Mutating a nanobody against a bacterial DnaJ domain protein

The target was a bacterial heat shock protein of the DnaJ domain family. The site lay mostly on helices, with an adjoining loop, and mixed polar side chains with hydrophobic ones.

Target sequence: MHSFEKIMKAKSLLGLREKASLKEIKNKYKNLMKKWHPDKHKDNYEQATQMSMQINEAYKIILDYCNSYEYPLDEESIKKSTYTPEEWWHNKFGHNQHNI

Starting nanobody: QVQLQESGGGLVQAGGSLRLSCAASGRKSNFVLMGWYRQAPGKERELVATITLSESTIYADSVRGRFTIARDNAKNTVYLQMNSLNPEDTAVYYCNALPAEAVDDPDGFYWGQGTQVTVSS

Structure prediction before any mutation:
């Protein structure tokens, strides 16, 4: 596992928000690599190469963070994670009306 | 809006040293890339040094071993220590910085107005 500081810097380098799906992280990485590709920056080739290398390293750090995350797979946790908005509302507020 | 303010330029004799500073003011930002560029009369602006948020550095061949770029993230400031100066280092020195909010816009750099460095023989 990478350090807190490394993960926070990697988040900043990728321009990630406080929450992101793995799909969003991969899409952000692909778009950044397109925009910083050295071939698109002939007047600033070394700078673009440096940024591309940093984006790649940041992506590896974030993937390592995501890959080491332990998802709860008990029935209750899976049920909560798959609620529709209506089910989420009912579970959140309906219990206060019925089950206390 | 971010503003970059260079300081530390001036006149120095060959063989001397100067330290340039560039402080960012305005909104709070993490800068994923900061750098120093220079432009001598009649020449195109050229890269001098860059530093990433991870403190990875690049130097132009003409300054490698003589100049050191550093950053202080708490102050949002980038420095250029210039040692063993020679007359060919005479130029206007500009800093730039790319905030994390603009990481997907390679044209999203903020630039300072420049500081003159003059090296006399």

All structures and changes in binding described here were computed, not measured. Numbering is sequential along each chain, rather than by an antibody scheme. Each trial mutated the best design so far, the incumbent, and was compared with it.

Trial 1. T57A changed a CDR2 threonine that grazed target Gln50, and D104G removed a CDR3 aspartate salt-bridged to target Lys28. The variant was predicted to bind more tightly and became the incumbent. Gly104 lost the bridge but kept a backbone hydrogen bond to target Lys35, while binder Tyr37 and Thr50 gained hydrogen bonds to target Asn44 and Gln47, respectively. The bridge appeared dispensable, though neither mutation could be credited alone.

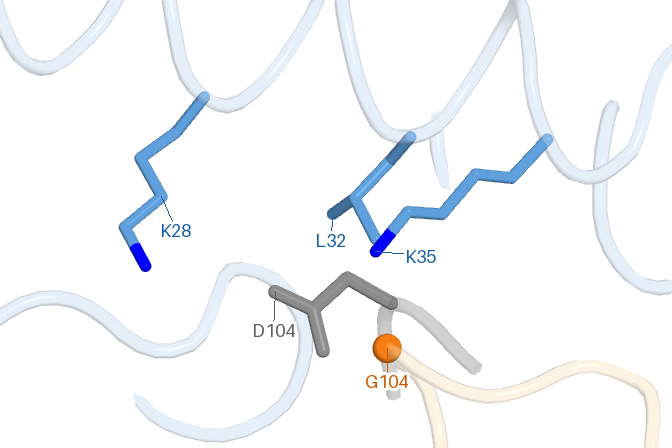
D104G beside target Lys28, Leu32 and Lys35, with the old side chain gray, the new one orange and target residues blue. The close-ups each come from a single predicted structure, whose polar contacts are dashed; the text follows the consensus of the predictions, so the two can differ.

Trial 2. T52S shortened a CDR2 residue resting on target Gln50 and Gln54, and F109I replaced a CDR3 ring lying against target Trp36 and Gln47. After these mutations, predicted affinity was far lower. Ser52 only skimmed Gln54, and Ile109 no longer reached Trp36. Both smaller side chains probably left gaps.

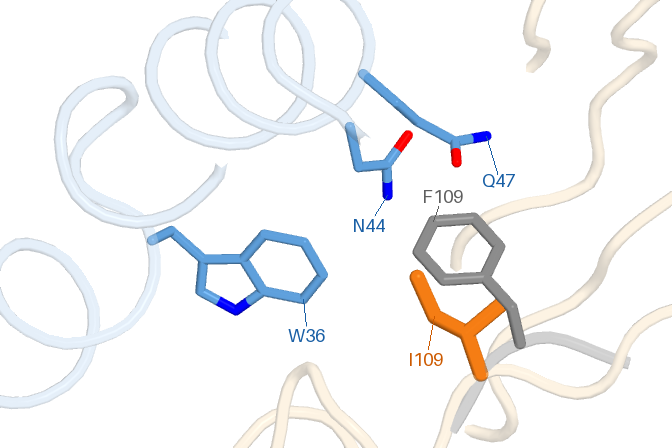
F109I with target Trp36, Asn44 and Gln47.

Trial 3. A100V enlarged a CDR3 alanine that hardly reached target Ser12. In the model it looked like an improvement, and it was carried forward. Val100 packed against Ser12, its added methyl groups presumably filling space at the interface's edge.

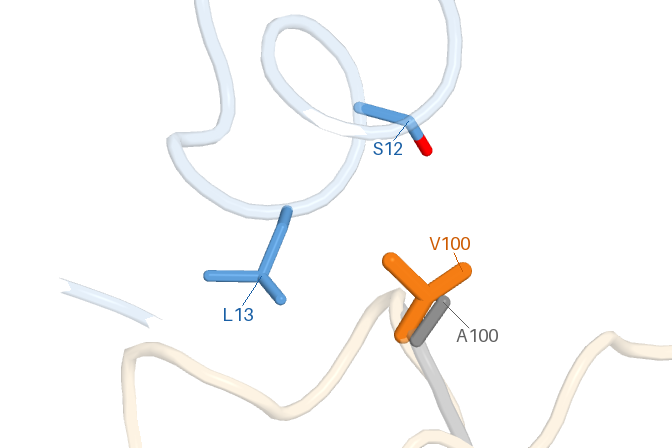
A100V with target Ser12 and Leu13.

Trial 4. A57V enlarged the CDR2 alanine near target Gln50, and P106F replaced a CDR3 proline nestled against target Lys35, Trp36 and His41. Against the incumbent, modelled binding was much worse. No reliable pose emerged. Phenylalanine may have crowded the proline's niche or reshaped the loop, but its effect was not separated from valine's.

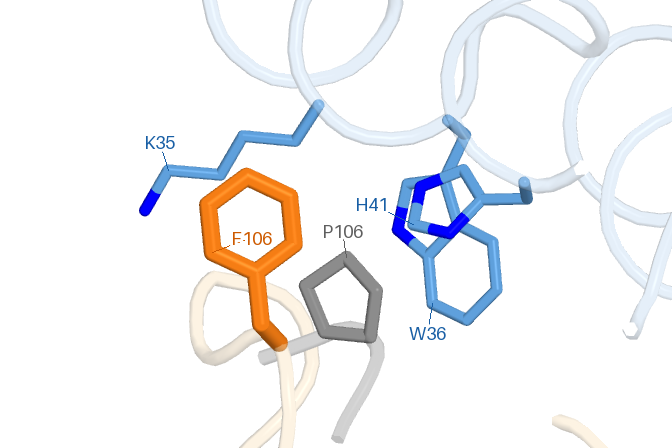
P106F with target Lys35, Trp36 and His41.

Trial 5. V32Y replaced a CDR1 valine touching target Leu13 and Met51, and I58F a CDR2 isoleucine touching target Glu46 and Gln50. The variant was expected to bind far less avidly. Tyr32 kept the valine's contacts, but Phe58 lost Gln50, and binder Val100 and Val103 left target Ser12 and Leu32. Either ring may have displaced the nanobody.

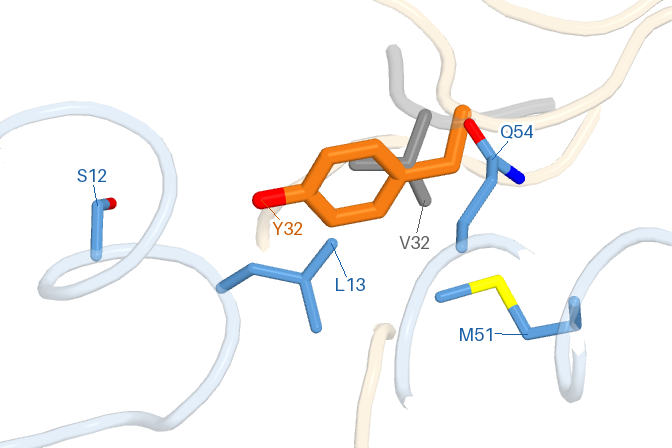
V32Y with target Ser12, Leu13, Met51 and Gln54.

Trial 6. L33Y replaced a CDR1 leucine seated among target Gln47, Gln50 and Met51. Once tyrosine was in place, computed affinity fell sharply. It touched the same residues, but the binder's framework pulled away: Tyr37 lost its hydrogen bond to target Asn44, and Leu47 its packing on target Glu46. The ring probably acted as a wedge.

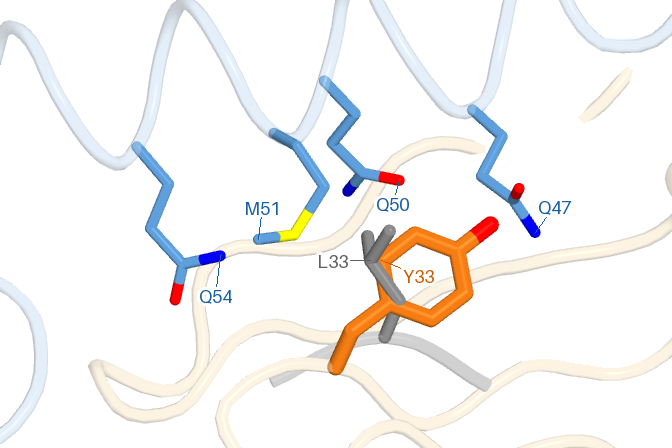
L33Y with target Gln47, Gln50, Met51 and Gln54.

Trial 7. L33H changed that same leucine, and T52H the CDR2 threonine against target Gln50 and Gln54. The variant was predicted to be much looser than the incumbent. The model could not place it with confidence; rigid, polar rings may have fitted these close-packed positions poorly.

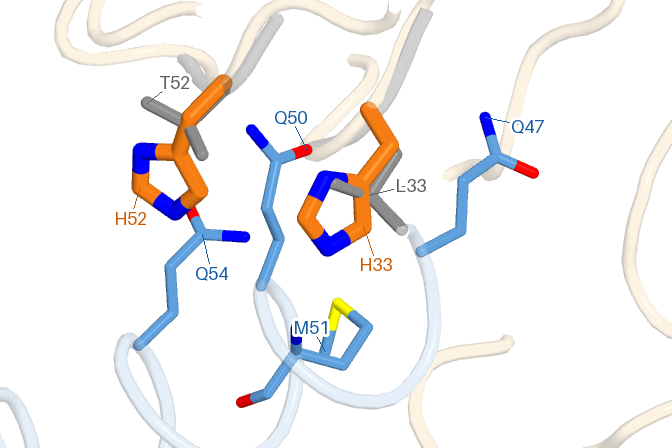
L33H and T52H laid onto the earlier design's pose, with target Gln47, Gln50, Met51 and Gln54.

Trial 8. N96Y replaced an asparagine at the base of CDR3 that hydrogen-bonded to target Gln47. After the mutation, modelled affinity was far lower. No dependable pose was found. Tyrosine was probably too long to reproduce the small amide's bond without crowding Gln47.

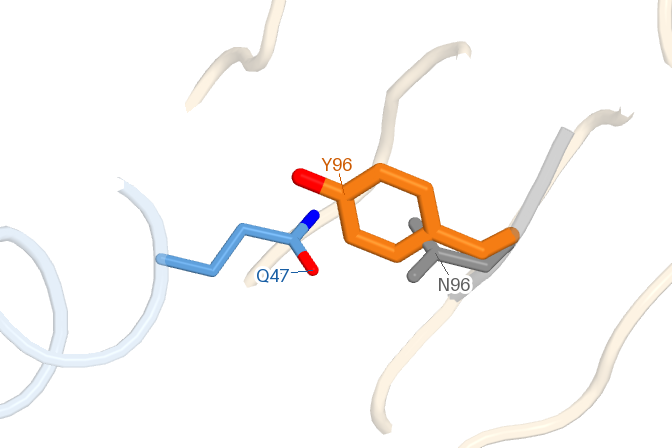
N96Y laid onto the earlier design's pose, with target Gln47.

Trial 9. V32P changed the CDR1 valine on target Leu13 and Met51, and I58K the CDR2 isoleucine on target Glu46 and Gln50. Computationally the pair looked like an upgrade, and it became the incumbent. Pro32 retained the valine's packing and backbone hydrogen bond to target Gln54, and binder Leu33 now reached target Trp36. Lys58 touched Gln50 but formed no salt bridge with Glu46. Proline may have steadied CDR1, although this trial alone could not assign credit.

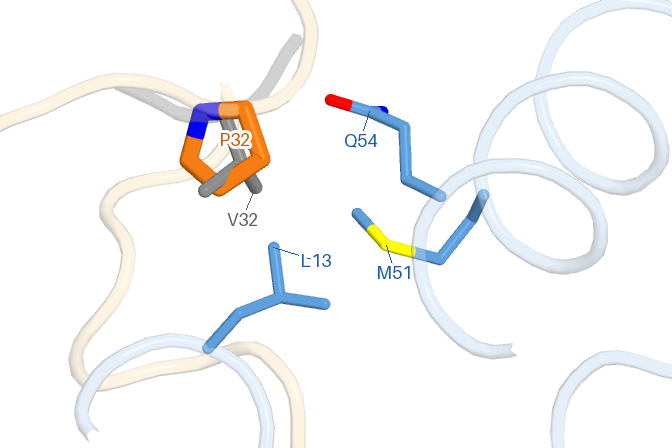
V32P with target Leu13, Met51 and Gln54.

Trial 10. S56N altered a CDR2 serine whose backbone hydrogen-bonded to target Gln50. Compared with the incumbent, it was predicted to bind about equally well and was not kept. The bond survived, as suits an interaction that needs no particular side chain.

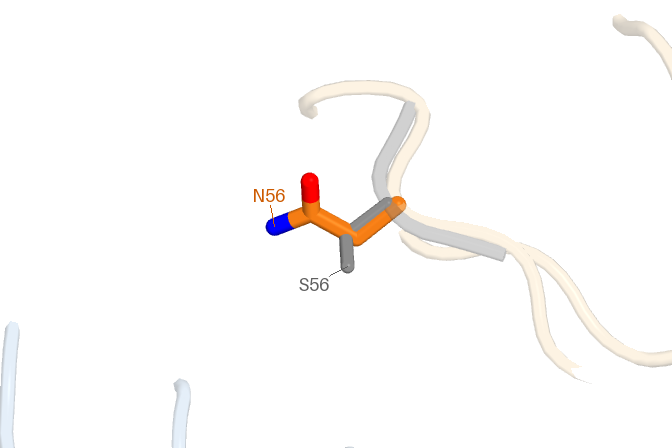
Close-up of S56N, with no target residue near enough to draw.

Trial 11. P32G removed the CDR1 ring against target Leu13 and Met51, and K58I restored isoleucine beside target Gln50. This nanobody was expected to hold the target far more weakly. Ile58 still touched Gln50. Gly32 kept the backbone bond to target Gln54 but lost the hydrophobic packing, which, with its greater flexibility, made it the likelier cause.

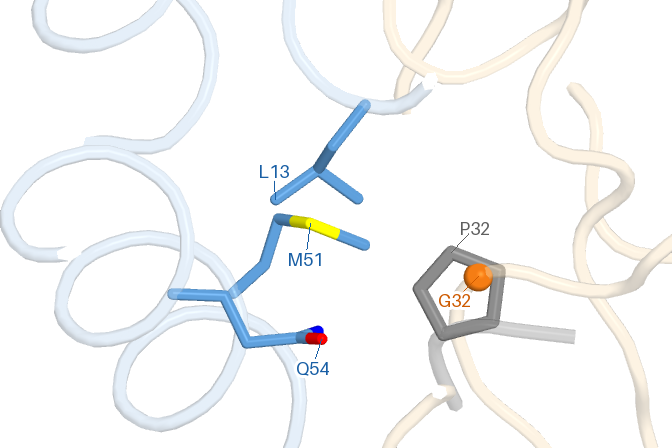
P32G with target Leu13, Met51 and Gln54.

Trial 12. L33H, now alone, replaced the CDR1 leucine contacting target Trp36, Gln47, Gln50 and Met51. With histidine present, predicted affinity dropped steeply. His33 retained only Gln47, and binder Tyr37 and Thr50 lost their respective hydrogen bonds to target Asn44 and Gln47. As with tyrosine, a flat, polar ring seemed a poor substitute for leucine's branched hydrocarbon.

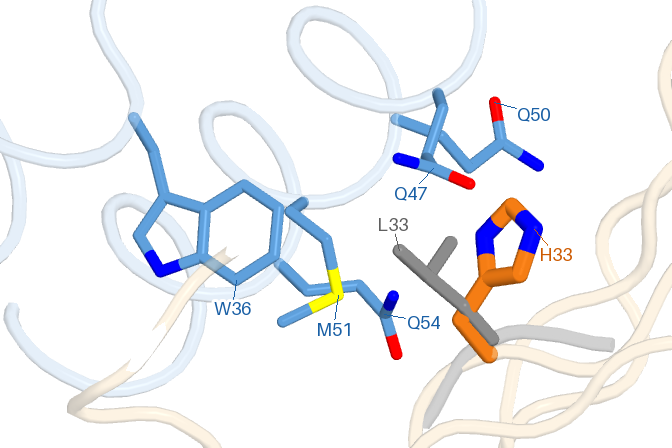
L33H with target Trp36, Gln47, Gln50, Met51 and Gln54.

Trial 13. N30F replaced a CDR1 asparagine that had no steady target contact. The variant was computed to be on par with the incumbent, which stayed. Phe30 lay against target Lys9 and Ser12, while binder Leu33 lost target Trp36. The new peripheral packing may have been worth little, or been offset by that loss.

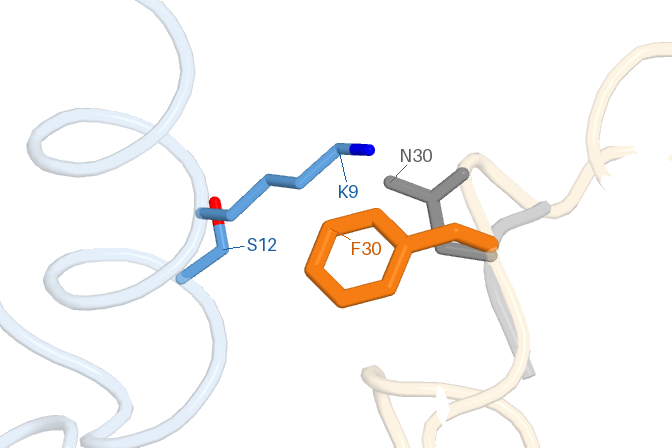
N30F with target Lys9 and Ser12.

Trial 14. K58I, by itself, replaced the CDR2 lysine resting on target Gln50. Afterwards, predicted affinity was about the same, so lysine remained. Ile58 touched both Gln50 and target Glu46. This indifference pointed to position 32 as the main source of the gain in trial 9 and the loss in trial 11.

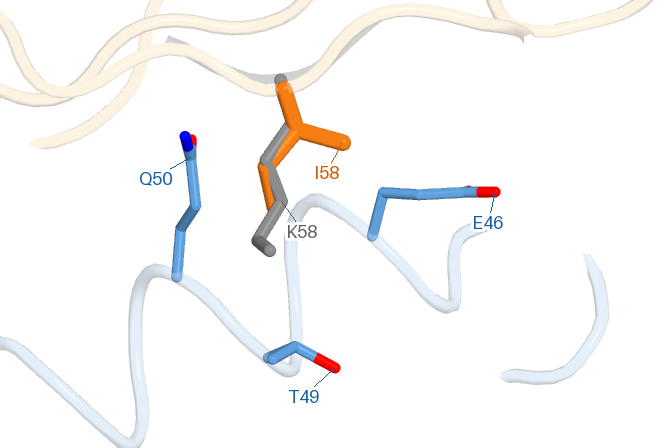
K58I with target Glu46, Thr49 and Gln50.

Trial 15. T50S trimmed a CDR2 threonine that packed on target Glu46, Gln47 and Gln50 and hydrogen-bonded to both glutamines; V100S replaced the CDR3 valine on target Ser12. In the model this looked like a downgrade. Ser50 kept the hydrogen bonds but packed only on Gln47, and Ser100 scarcely reached Ser12. Lost nonpolar bulk at either position could explain the decline.

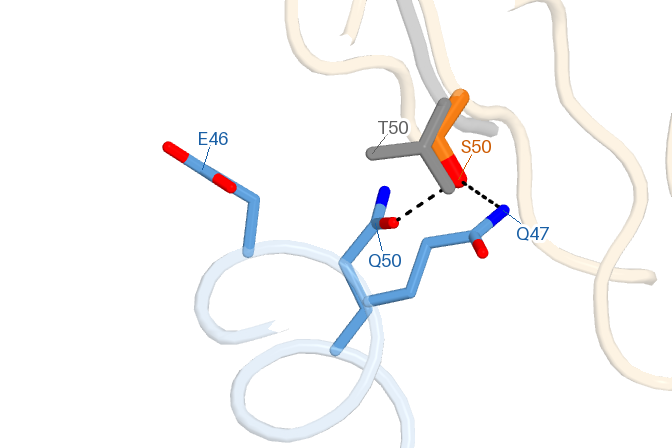
T50S with target Glu46, Gln47 and Gln50.

Trial 16. I51S shrank a CDR2 isoleucine that only brushed target Gln50. Relative to the incumbent, modelled binding was about equal, and the mutation was set aside. Ser51 made the same marginal contact, suggesting that this side chain contributed little to the interface.

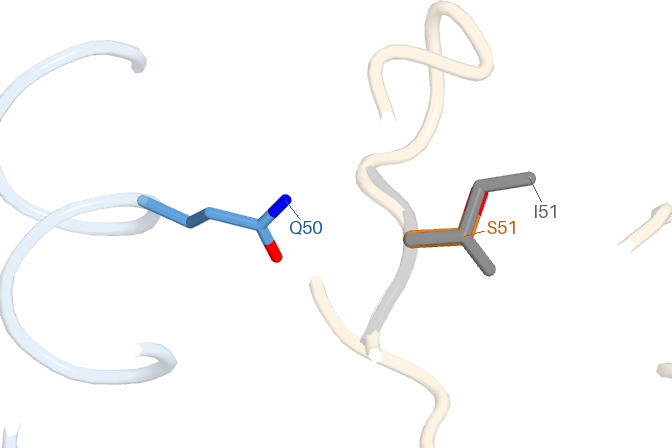
I51S with target Gln50.

Trial 17. I51Q gave the same lightly engaged position a long, polar side chain. The variant was expected to bind about as avidly as the incumbent, which stood. Gln51 also merely grazed target Gln50, so neither size nor polarity seemed to matter much.

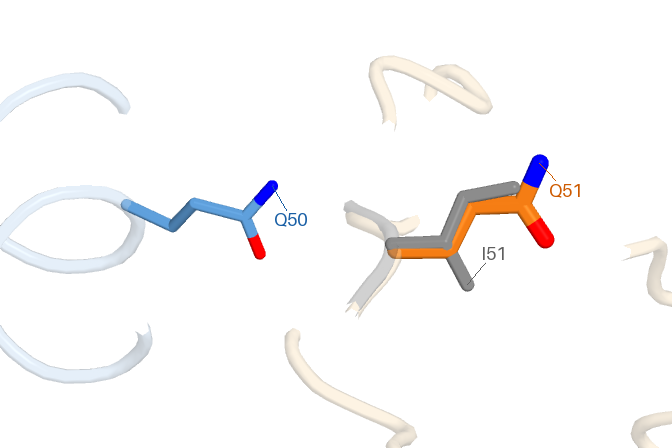
I51Q with target Gln50.

Trial 18. V100A shortened the CDR3 valine on target Ser12, and V103Y replaced another that packed on target Leu32 and Met51, with a backbone bond to target Trp36. Once both were introduced, computed affinity was far lower. No trustworthy pose remained. Earlier designs had docked with Ala100, so crowding by Tyr103 probably added to the cost of undoing trial 3.

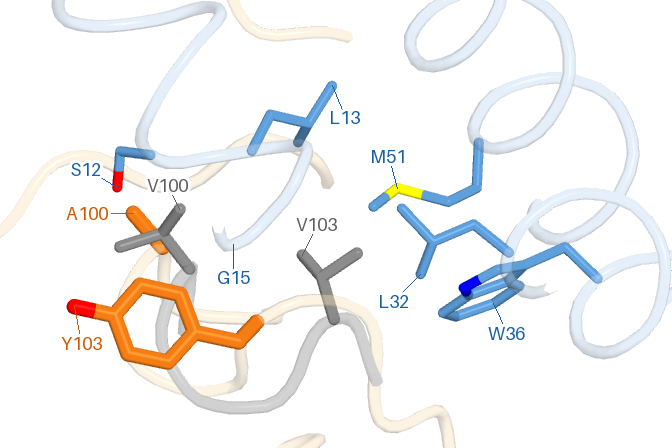
V100A and V103Y with target Ser12, Leu13, Leu32, Trp36 and Met51.

Trial 19. G35T added a side chain to a CDR1 glycine just touching target Gln47, and T52L enlarged the CDR2 threonine on target Gln50 and Gln54. The variant was predicted to be looser than the incumbent. Leu52 kept its partners and Thr35 hydrogen-bonded to Gln47, but binder Thr50 lost its bond to that glutamine, and binder Tyr37 its bond to target Asn44. The new bond may simply have disrupted an existing network.

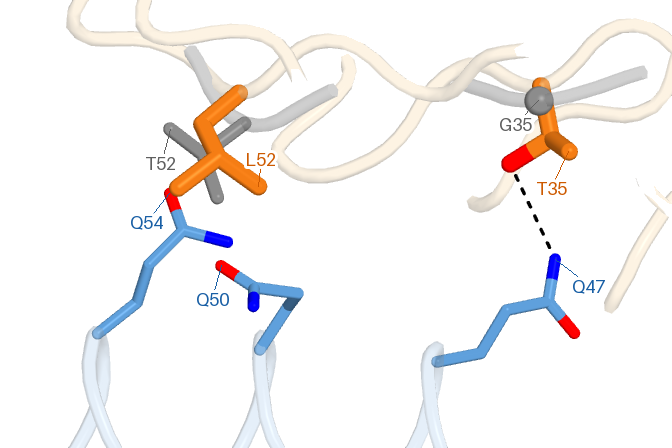
G35T and T52L with target Gln47, Gln50 and Gln54.

The best design was therefore that of trial 9, carrying V32P, T57A, I58K, A100V and D104G. Its interface was modelled with confidence, and it was predicted to bind far better than the starting nanobody.

Final sequence: QVQLQESGGGLVQAGGSLRLSCAASGRKSNFPLMGWYRQAPGKERELVATITLSESAKYADSVRGRFTIARDNAKNTVYLQMNSLNPEDTAVYYCNALPVEAVGDPDGFYWGQGTQVTVSS

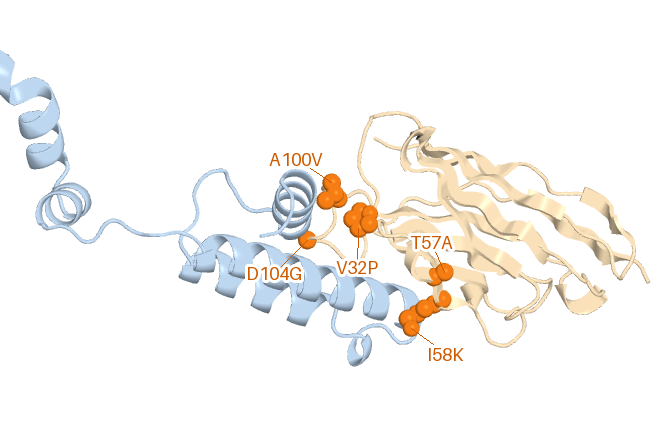
The final complex, with the target pale blue, the nanobody pale orange and the side chains differing from the start as orange spheres.

The predictions favored compact, nonpolar side chains at the target's hydrophobic residues: binder Pro32 on Leu13 and Met51, Leu33 reaching Met51 and Trp36, and Val103 on Leu32 and Met51. Binder Pro106 and Phe109 also covered Trp36, and valine suited position 100, beside target Ser12. The target's glutamines called for well-placed polar partners: binder Tyr37, Thr50 and Asn96 bonded to Gln47, with Thr50 also holding Gln50 and Thr52 packing on Gln50 and Gln54. Binder positions 30, 51, 56 and 58 tolerated change in single mutations, and the salt bridge to target Lys28 was expendable.

The predictions argued against rings at binder positions 33 and 96 and glycine at 32. Less certainly, since the mutations came in pairs, they discouraged added bulk at 32, 35, 52, 103 and 106, and smaller side chains at 50, 52 and 109. New contacts were of little value when established ones were lost, especially around target Gln47.